# Mutating an antibody Fv against a peptidylprolyl isomerase

The target was a mammalian peptidylprolyl isomerase: MGVQVETISPGDGRTFPKRGQTCVVHYTGMLEDGKKFDSSRDRNKPFKFMLGKQEVIRGWEEGVAQMSVGQRAKLTISPDYAYGATGHPGIIPPNATLVFDVELLKLE

The starting Fv, numbered sequentially along each chain: VH: QVQLVQSGAEVKKPGASVKVSCKASGYDFYNPTNHWVRQAPGQGLEWMGYIVLVTGEAKYNEKFRGKATMTSDTSASTAYMELSSLRSDDTAVYYCARVFLLLPIHYYWGQGTTVTVSS VL: DIVMTQSPSTLSASVGDRVTITCKASQDILRALAWYQQKPGKAPKLLISDATILASGVPSRFSGSGSGTEFTLTISSLQPDDFATYFCQQYYSGELTFGQGTKLEIK

Modelled complex:
């Protein structure tokens, strides 16, 4: 339940996002069966969001907050921390567990 | 702040077609789903369908299948809806409403495009 | 199709009044419901998402409650700016449906 963070590559282990900071990330989002639904890497353009402002789904708020700068991690996000029973129209089916490969590039 | 800007008002004769556009400005969130909703004069809101901008995949309310054609230009962050064989009862305000992936479900609305069909 | 039934259709009230608008869904939609305010000639403005979550910049006199099939929008003390039409919207499915609207008029 919630978000599970599994390290793929370690970060610096000391610089963690704080509320109000902008996280700059690359990500690839997949359904539980491995089907990709989105990737910032395909666009060669990092995604930015401000932590603690509910600008992203809850699984990202809580998951990315656990990552240090430079870390790449697999975030496994339960439906209630993502889009729940409603899904996301045309992209995420109902009751989907989401898997994100997220790399925290820097904080701004 | 995200803003959706729609094309300007149109006056058309019965039998013509019209193409309404909806473009995001100010901030470019990835992989939006764009809904089209109409409001006839003095009426409530009626869902027409959606298009996923990145894939171009559309889903239509059956009432509007054959009437509406939805397309997208992902590089311009723009969704389009073309209405064909216009009749007077197609007179309405047409809104786009978008929801963006990664964000919690929140529908951002365009300002509306008034389409008037009169002989 | 998920039918949203709103009541009342028209509501007359005075500045300072507490008002309640109800929206009923034809099936369980969990909390996938939004409330909107619409003024003549303007697009709908989001007030409440997820049945209860106040949208950014919306005054705290607005509140939402309910889940499942029955939902309520409450305005605790009406202000002059609040006279408008209010709609509920379900987004439980990708096929959106809306309540028919409640016109809130000055008494």
């Amino acid at each position: 339940m919630g978000v599970q963070v599994e390290t793929i590559s370690p970060g610096d282990g000391r610089t963690f996002p704080k509320r109000g900071q902008t996280c700059v990330v690359h990500y690839t989002g997949m359904l539980e069966d491995g089907k990709k639904f989105d990737s910032s890497r395909d666009r060669n353009k990092p995604f930015k969001f401000m932590l603690g402002k509910q600008e992203v789904i809850r699984g990202w708020e809580e998951g990315v907050a656990q990552m240090s700068v430079g870390q790449r991690a697999k975030l496994t996000i339960s439906p209630d921390y993502a889009y729940g029973a409603t899904g996301h129209p045309g992209i995420i089916p109902p009751n989907a567990t989401l898997v994100f490969d997220v790399e925290l590039l820097k904080l701004e | 702040q995200v803003q959706l800007v729609q094309s300007g008002a149109e006056v058309k004769k019965p039998g013509a077609s019209v193409k309404v556009s909806c473009k995001a400005s100010g901030y470019d969130f990835y992989n939006p789903t764009n809904h089209w909703v109409r409001q006839a004069p003095g009426q409530g809101l009626e869902w027409m369908g959606y298009i996923v901008l990145v894939t171009g995949e559309a889903k239509y309310n059956e009432k509007f299948r054959g009437k509406a054609t939805m397309t997208s230009d992902t590089s311009a962050s723009t969704a389009y809806m073309e209405l064909s064989s216009l009749r007077s009862d197609d007179t309405a305000v047409y809104y786009c409403a978008r929801v963006f992936l990664l964000l919690p479900i929140h529908y951002y609305w365009g300002q509306g495009t008034t389409v008037t069909v009169s002989s | 199709d998920i039918v949203m039934t709103q009541s009342p259709s028209t509501l007359s009230a005075s500045v300072g009044d507490r008002v309640t608008i109800t929206c009923k869904a034809s099936q369980d939609i969990l909390r996938a419901l939004a409330w909107y305010q619409q003024k003549p000639g303007k697009a709908p403005k989001l007030l409440i998402s997820d049945a209860t979550i106040l949208a950014s910049g919306v005054p705290s006199r607005f509140s939402g409650s309910g889940s499942g099939t029955e939902f309520t929008l409450t305005i605790s003390s009406l202000q002059p700016d609040d006279f408008a039409t209010y709609f509920c919207q379900q987004y439980y499915s990708g096929e959106l449906t809306f309540g028919q609207g409640t016109k809130l008029e000055i008494k």

Every structure and outcome here was predicted, and nothing was measured.

1. The first mutant was heavy-chain L102F/I105Y. L102 sat in a pocket of target Y27, F47, W60 and F100, while I105 rested against target Y83 and H88. The pair underperformed badly in silico. F102 kept the pocket contacts, but Y105 only grazed the surface, and heavy-chain H35 and V99 left target P89. The extra bulk may have unseated the loop.

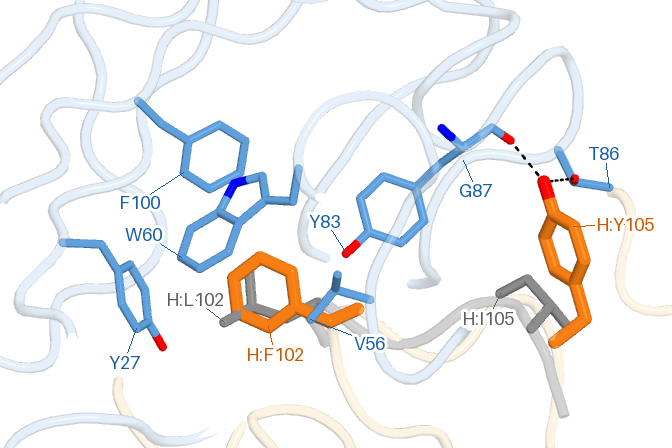
Heavy-chain L102F/I105Y, with old side chains in gray, new ones in orange, and target residues including Y27, W60 and Y83 in blue. Here and below, any dashes link polar atoms that lie close in one sampled model; the text goes by what most predictions agree on, which may be fewer bonds.

2. Heavy-chain F100Y added a hydroxyl to a residue that brushed target Y83 and H88. By the model, this mutant was less likely to bind than the baseline. Y100 made a backbone hydrogen bond to target H88, but heavy-chain I105 lost its packing there, perhaps a poor trade.

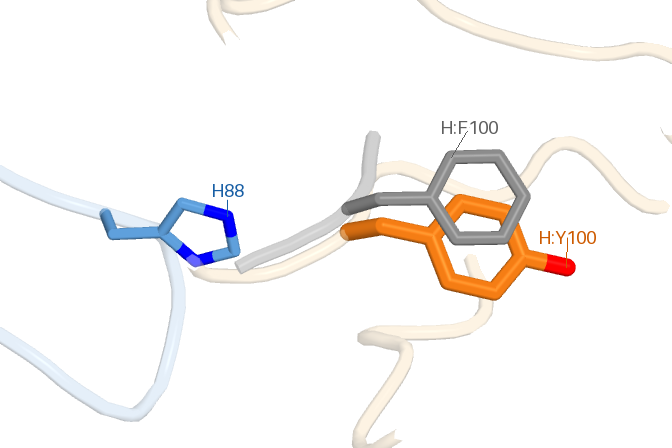
Heavy-chain F100Y beside target H88.

3. Heavy-chain L102W/P104S changed the pocket leucine and a proline lying against target V56. It was far inferior by the score. The complex could not be placed reliably, leaving no contacts to interpret, though tryptophan may be too large for the pocket.

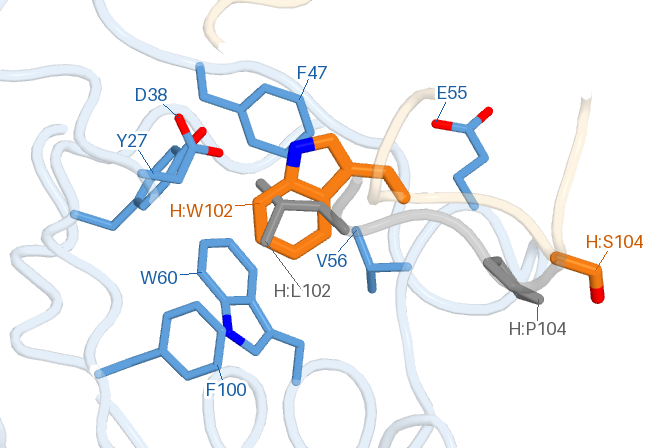
Heavy-chain L102W/P104S with target Y27, F47, V56 and W60.

4. Light-chain Y92L replaced a tyrosine that leaned on target T86. The modelled interface improved, and this became the baseline. L92 met target A85, while light-chain Y91 took over T86. The smaller side chain probably let both neighbours settle against this target loop.

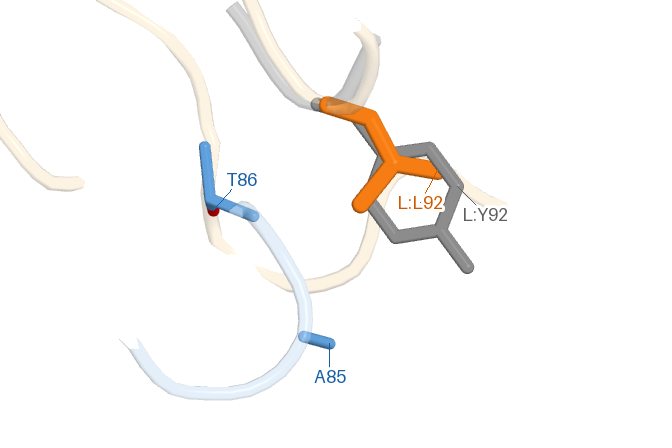
Light-chain Y92L beside target A85 and T86.

5. Heavy-chain V99R came with light-chain A32Y. The valine touched target H88 and P89, and the alanine scarcely reached target T86. Together they were expected to reduce affinity. R99 hydrogen-bonded to the target backbone at G87, and Y32 at A85. However, heavy-chain L103 lost its backbone bond to target Y83, and heavy-chain I105 left target H88. Making room for arginine may have disturbed CDR-H3, the third heavy-chain binding loop.

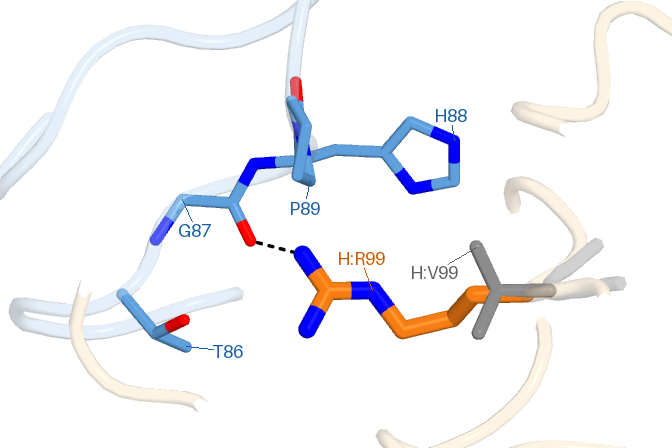
Heavy-chain V99R with target G87, H88 and P89.

6. Heavy-chain V99R/F100Y changed the same valine along with F100, whose backbone bonded to target H88 in this baseline. The mutant underperformed in silico. R99 again reached target G87, but Y100 lacked the H88 bond, and heavy-chain I105 came away from target Y83 and H88. Both arginine mutants thus gave up packing that their new hydrogen bonds apparently could not repay.

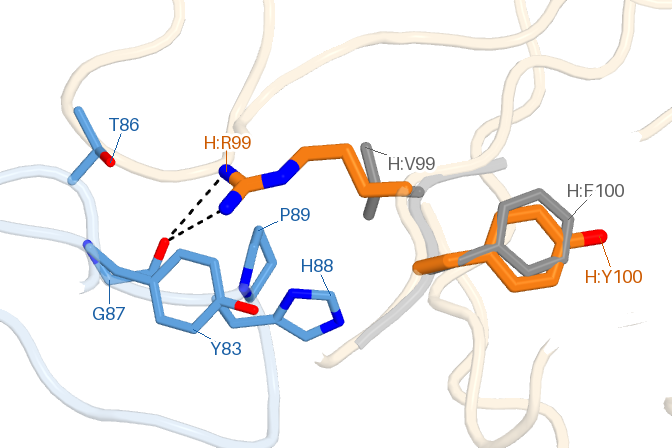
Heavy-chain V99R/F100Y with target Y83, G87 and H88.

7. Heavy-chain F29M was paired with light-chain A32Y. F29 had no lasting target contact, and A32 only skimmed target T86. This mutant was superior by the score, so both mutations joined the baseline. M29 lay against target K45 and made a backbone hydrogen bond to target R43, while Y32 covered target A85 and T86. Two nearly idle positions now contributed, which likely explained the gain, though their shares could not be separated.

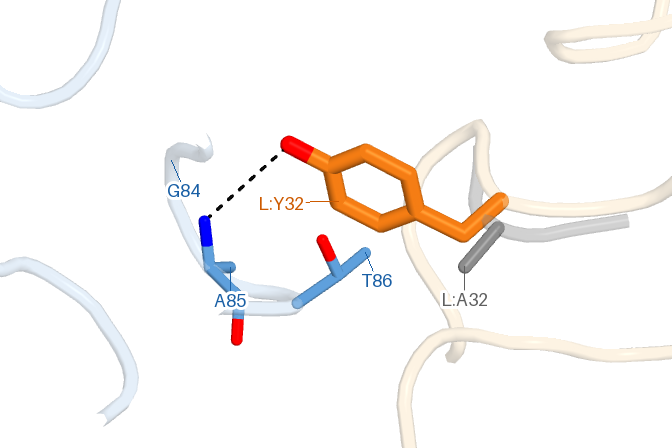
Light-chain A32Y with target G84, A85 and T86.

8. Heavy-chain H35R/F100D introduced charges where H35 touched target P89 and F100 lightly met target Y83 and H88. The modelled interface deteriorated sharply. Both new residues formed hydrogen bonds, but the antibody shifted, pulling heavy-chain T33 off target P89 and breaking the salt bridge between heavy-chain D28 and target K45. Charged groups may have been hard to accommodate in this closely packed region.

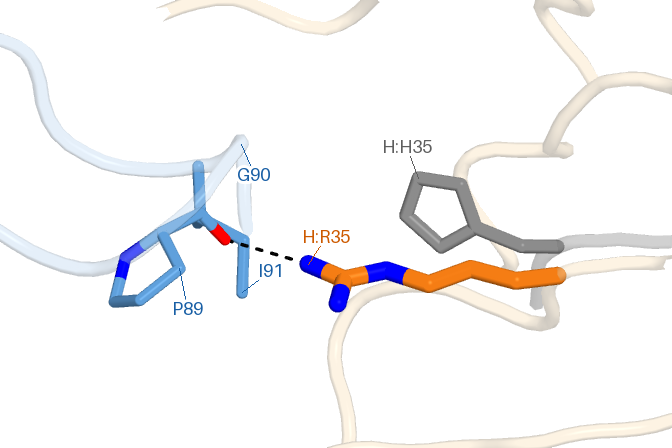
Heavy-chain H35R near target P89, G90 and I91, with the old binder superimposed on the new pose.

9. Heavy-chain L102G removed the pocket side chain, while light-chain E95R reversed a charge with no stable target partner. The model rated this mutant much less likely to bind. G102 kept the backbone hydrogen bonds to target I57 and Y83 but no longer filled the pocket, and R95 found no partner either. Emptying a hydrophobic cavity was the likeliest cost.

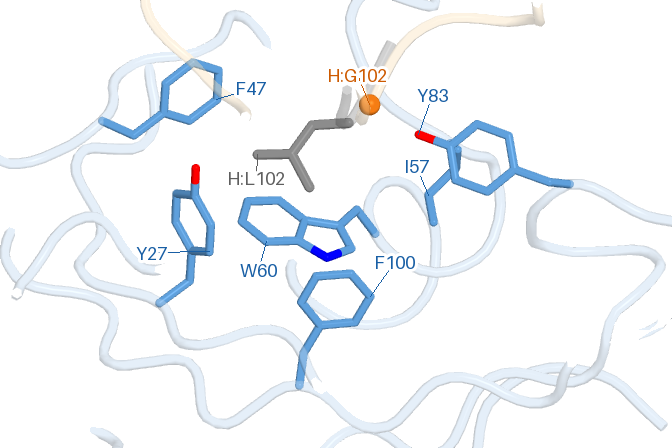
Heavy-chain L102G among target Y27, F47, W60 and F100.

10. Heavy-chain Y50D and light-chain Y32R replaced two tyrosines, the first lying on target P89 and G90, the second on target A85 and T86. A large reduction in affinity was expected. No dependable arrangement of the complex emerged, so contacts offered no explanation. Flat rings plausibly suited these small, uncharged residues better than charged side chains did.

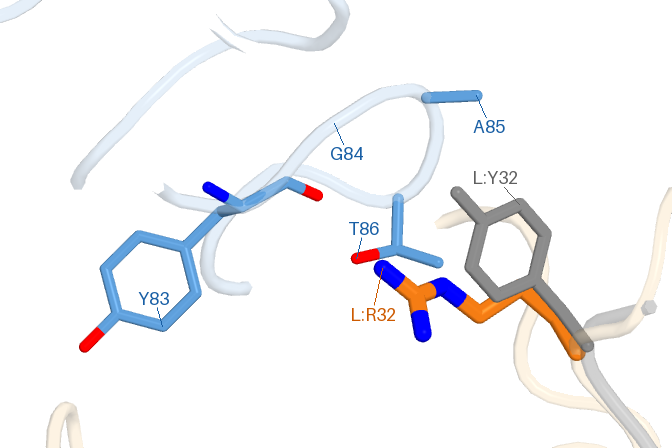
Light-chain Y32R near target A85 and T86, with the mutant superimposed on the earlier pose.

11. In heavy-chain V52H/L101I, the valine had contacted target G90 and I91, and the leucine target F37, D38, H88, I91 and I92. The score ranked the mutant as greatly inferior. H52 kept the same partners, but I101 lost target I91, and heavy-chain H35 and V99 slipped off target P89. Either the larger histidine or isoleucine's branch near the backbone could have spoiled the fit.

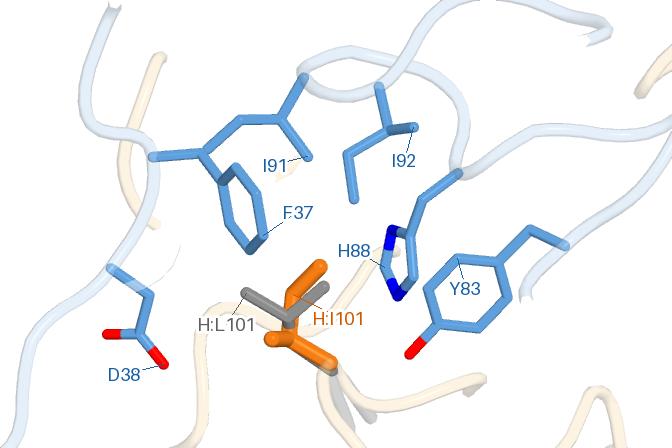
Heavy-chain L101I with target F37, D38, H88 and I91.

12. Heavy-chain L101T/L102V shortened both central leucines, one by target F37, I91 and I92 and the other in the aromatic pocket. The modelled interface deteriorated. T101 hydrogen-bonded to target D38 but lost I92, and V102 gained target V56 but no longer reached target F100. Hydrophobic reach seemed to matter more than added polar contacts.

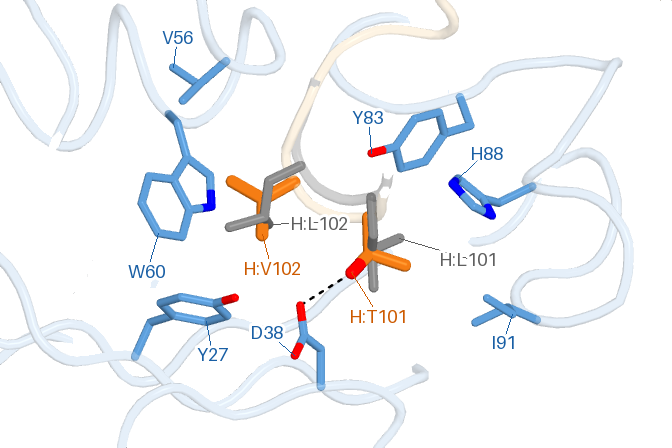
Heavy-chain L101T/L102V with target Y27, D38, V56 and W60.

13. Heavy-chain P32A/V54E altered two residues without persistent target contacts. It outperformed the baseline in silico and replaced it. A32 only brushed target I91, and E54 sat near the like-charged target D38, so their own contacts did not explain the result. The benefit may have been indirect, since heavy-chain D28, Y30 and N31 gained contacts with target K45, R43 and F37, respectively.

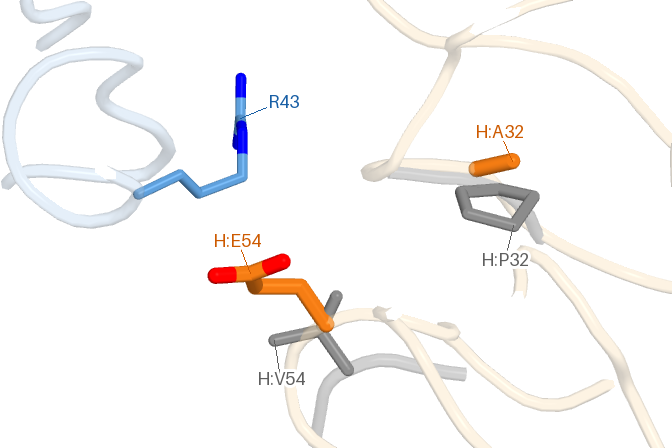
Heavy-chain P32A/V54E with target R43.

14. Heavy-chain E54D shortened the acid near target D38, and light-chain Y32R replaced the ring on target A85 and T86. Binding became less likely, by the model. D54 remained close to the like charge, while R32 traded packing for a hydrogen bond to target T86, and light-chain L92 lost target A85. The thinner light-chain contact was the probable cause.

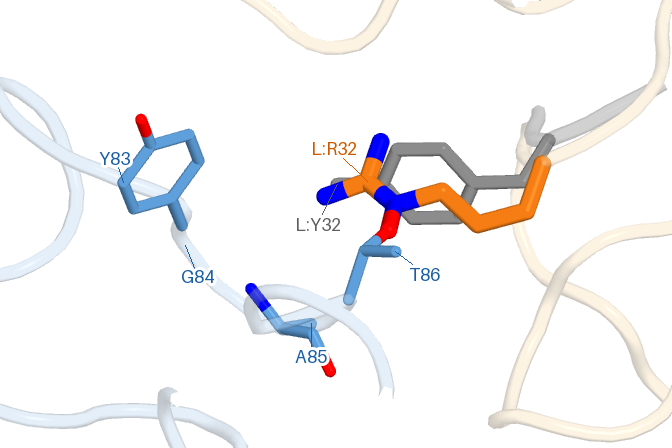
Light-chain Y32R with target Y83, A85 and T86.

15. Heavy-chain Y50H put a smaller ring where tyrosine covered target P89 and G90. The score was essentially unchanged, and the baseline kept Y50. H50 touched only P89, suggesting that a ring against this proline mattered more than reaching the glycine.

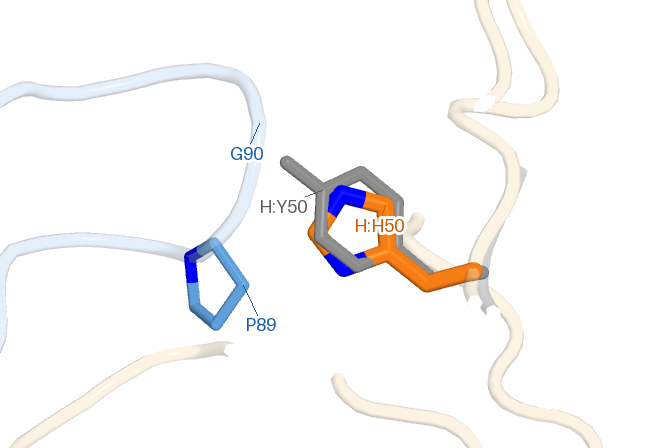
Heavy-chain Y50H beside target P89 and G90.

The best design was mutant 13, carrying heavy-chain F29M/P32A/V54E and light-chain A32Y/Y92L. It was far superior to the start by the score, and its interface was predicted with confidence.

Its sequence: VH: QVQLVQSGAEVKKPGASVKVSCKASGYDMYNATNHWVRQAPGQGLEWMGYIVLETGEAKYNEKFRGKATMTSDTSASTAYMELSSLRSDDTAVYYCARVFLLLPIHYYWGQGTTVTVSS VL: DIVMTQSPSTLSASVGDRVTITCKASQDILRYLAWYQQKPGKAPKLLISDATILASGVPSRFSGSGSGTEFTLTISSLQPDDFATYFCQQYLSGELTFGQGTKLEIK

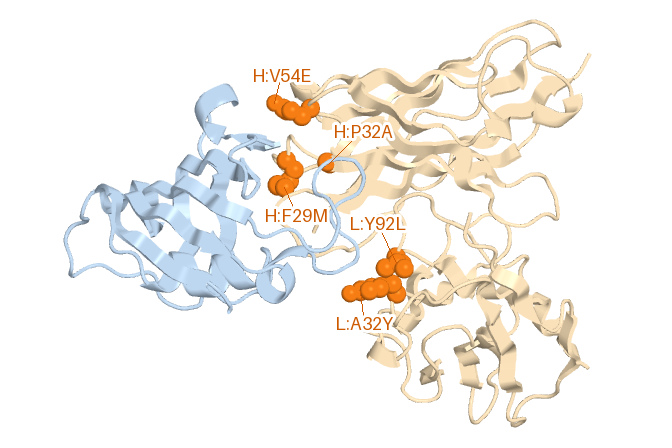
The final complex, with the target in pale blue, the binder in pale orange, and side chains that differ from the start as orange spheres.

Against this target, the predictions favored a hydrophobic CDR-H3 anchored by backbone hydrogen bonds. Heavy-chain L102 filled the target's aromatic pocket, and heavy-chain L101 lay against target F37, I91 and I92. Every mutant that changed either leucine underperformed, although each carried two mutations. Heavy-chain V99, F100 and I105 were also best left as nonpolar residues around target Y83 and H88.

Around that core, the model preferred a ring at heavy-chain 50 against target P89, with heavy-chain T33 and V52 alongside, and light-chain Y32 and L92 on the target's A85–T86 stretch. Heavy-chain D28 to N31 held the edge formed by target F37, D38, R43, K45 and F47, helped by a salt bridge to K45. The predictions argued against resizing the central leucines, placing charges along the target's A85–P89 loop, and giving up close packing for an extra hydrogen bond.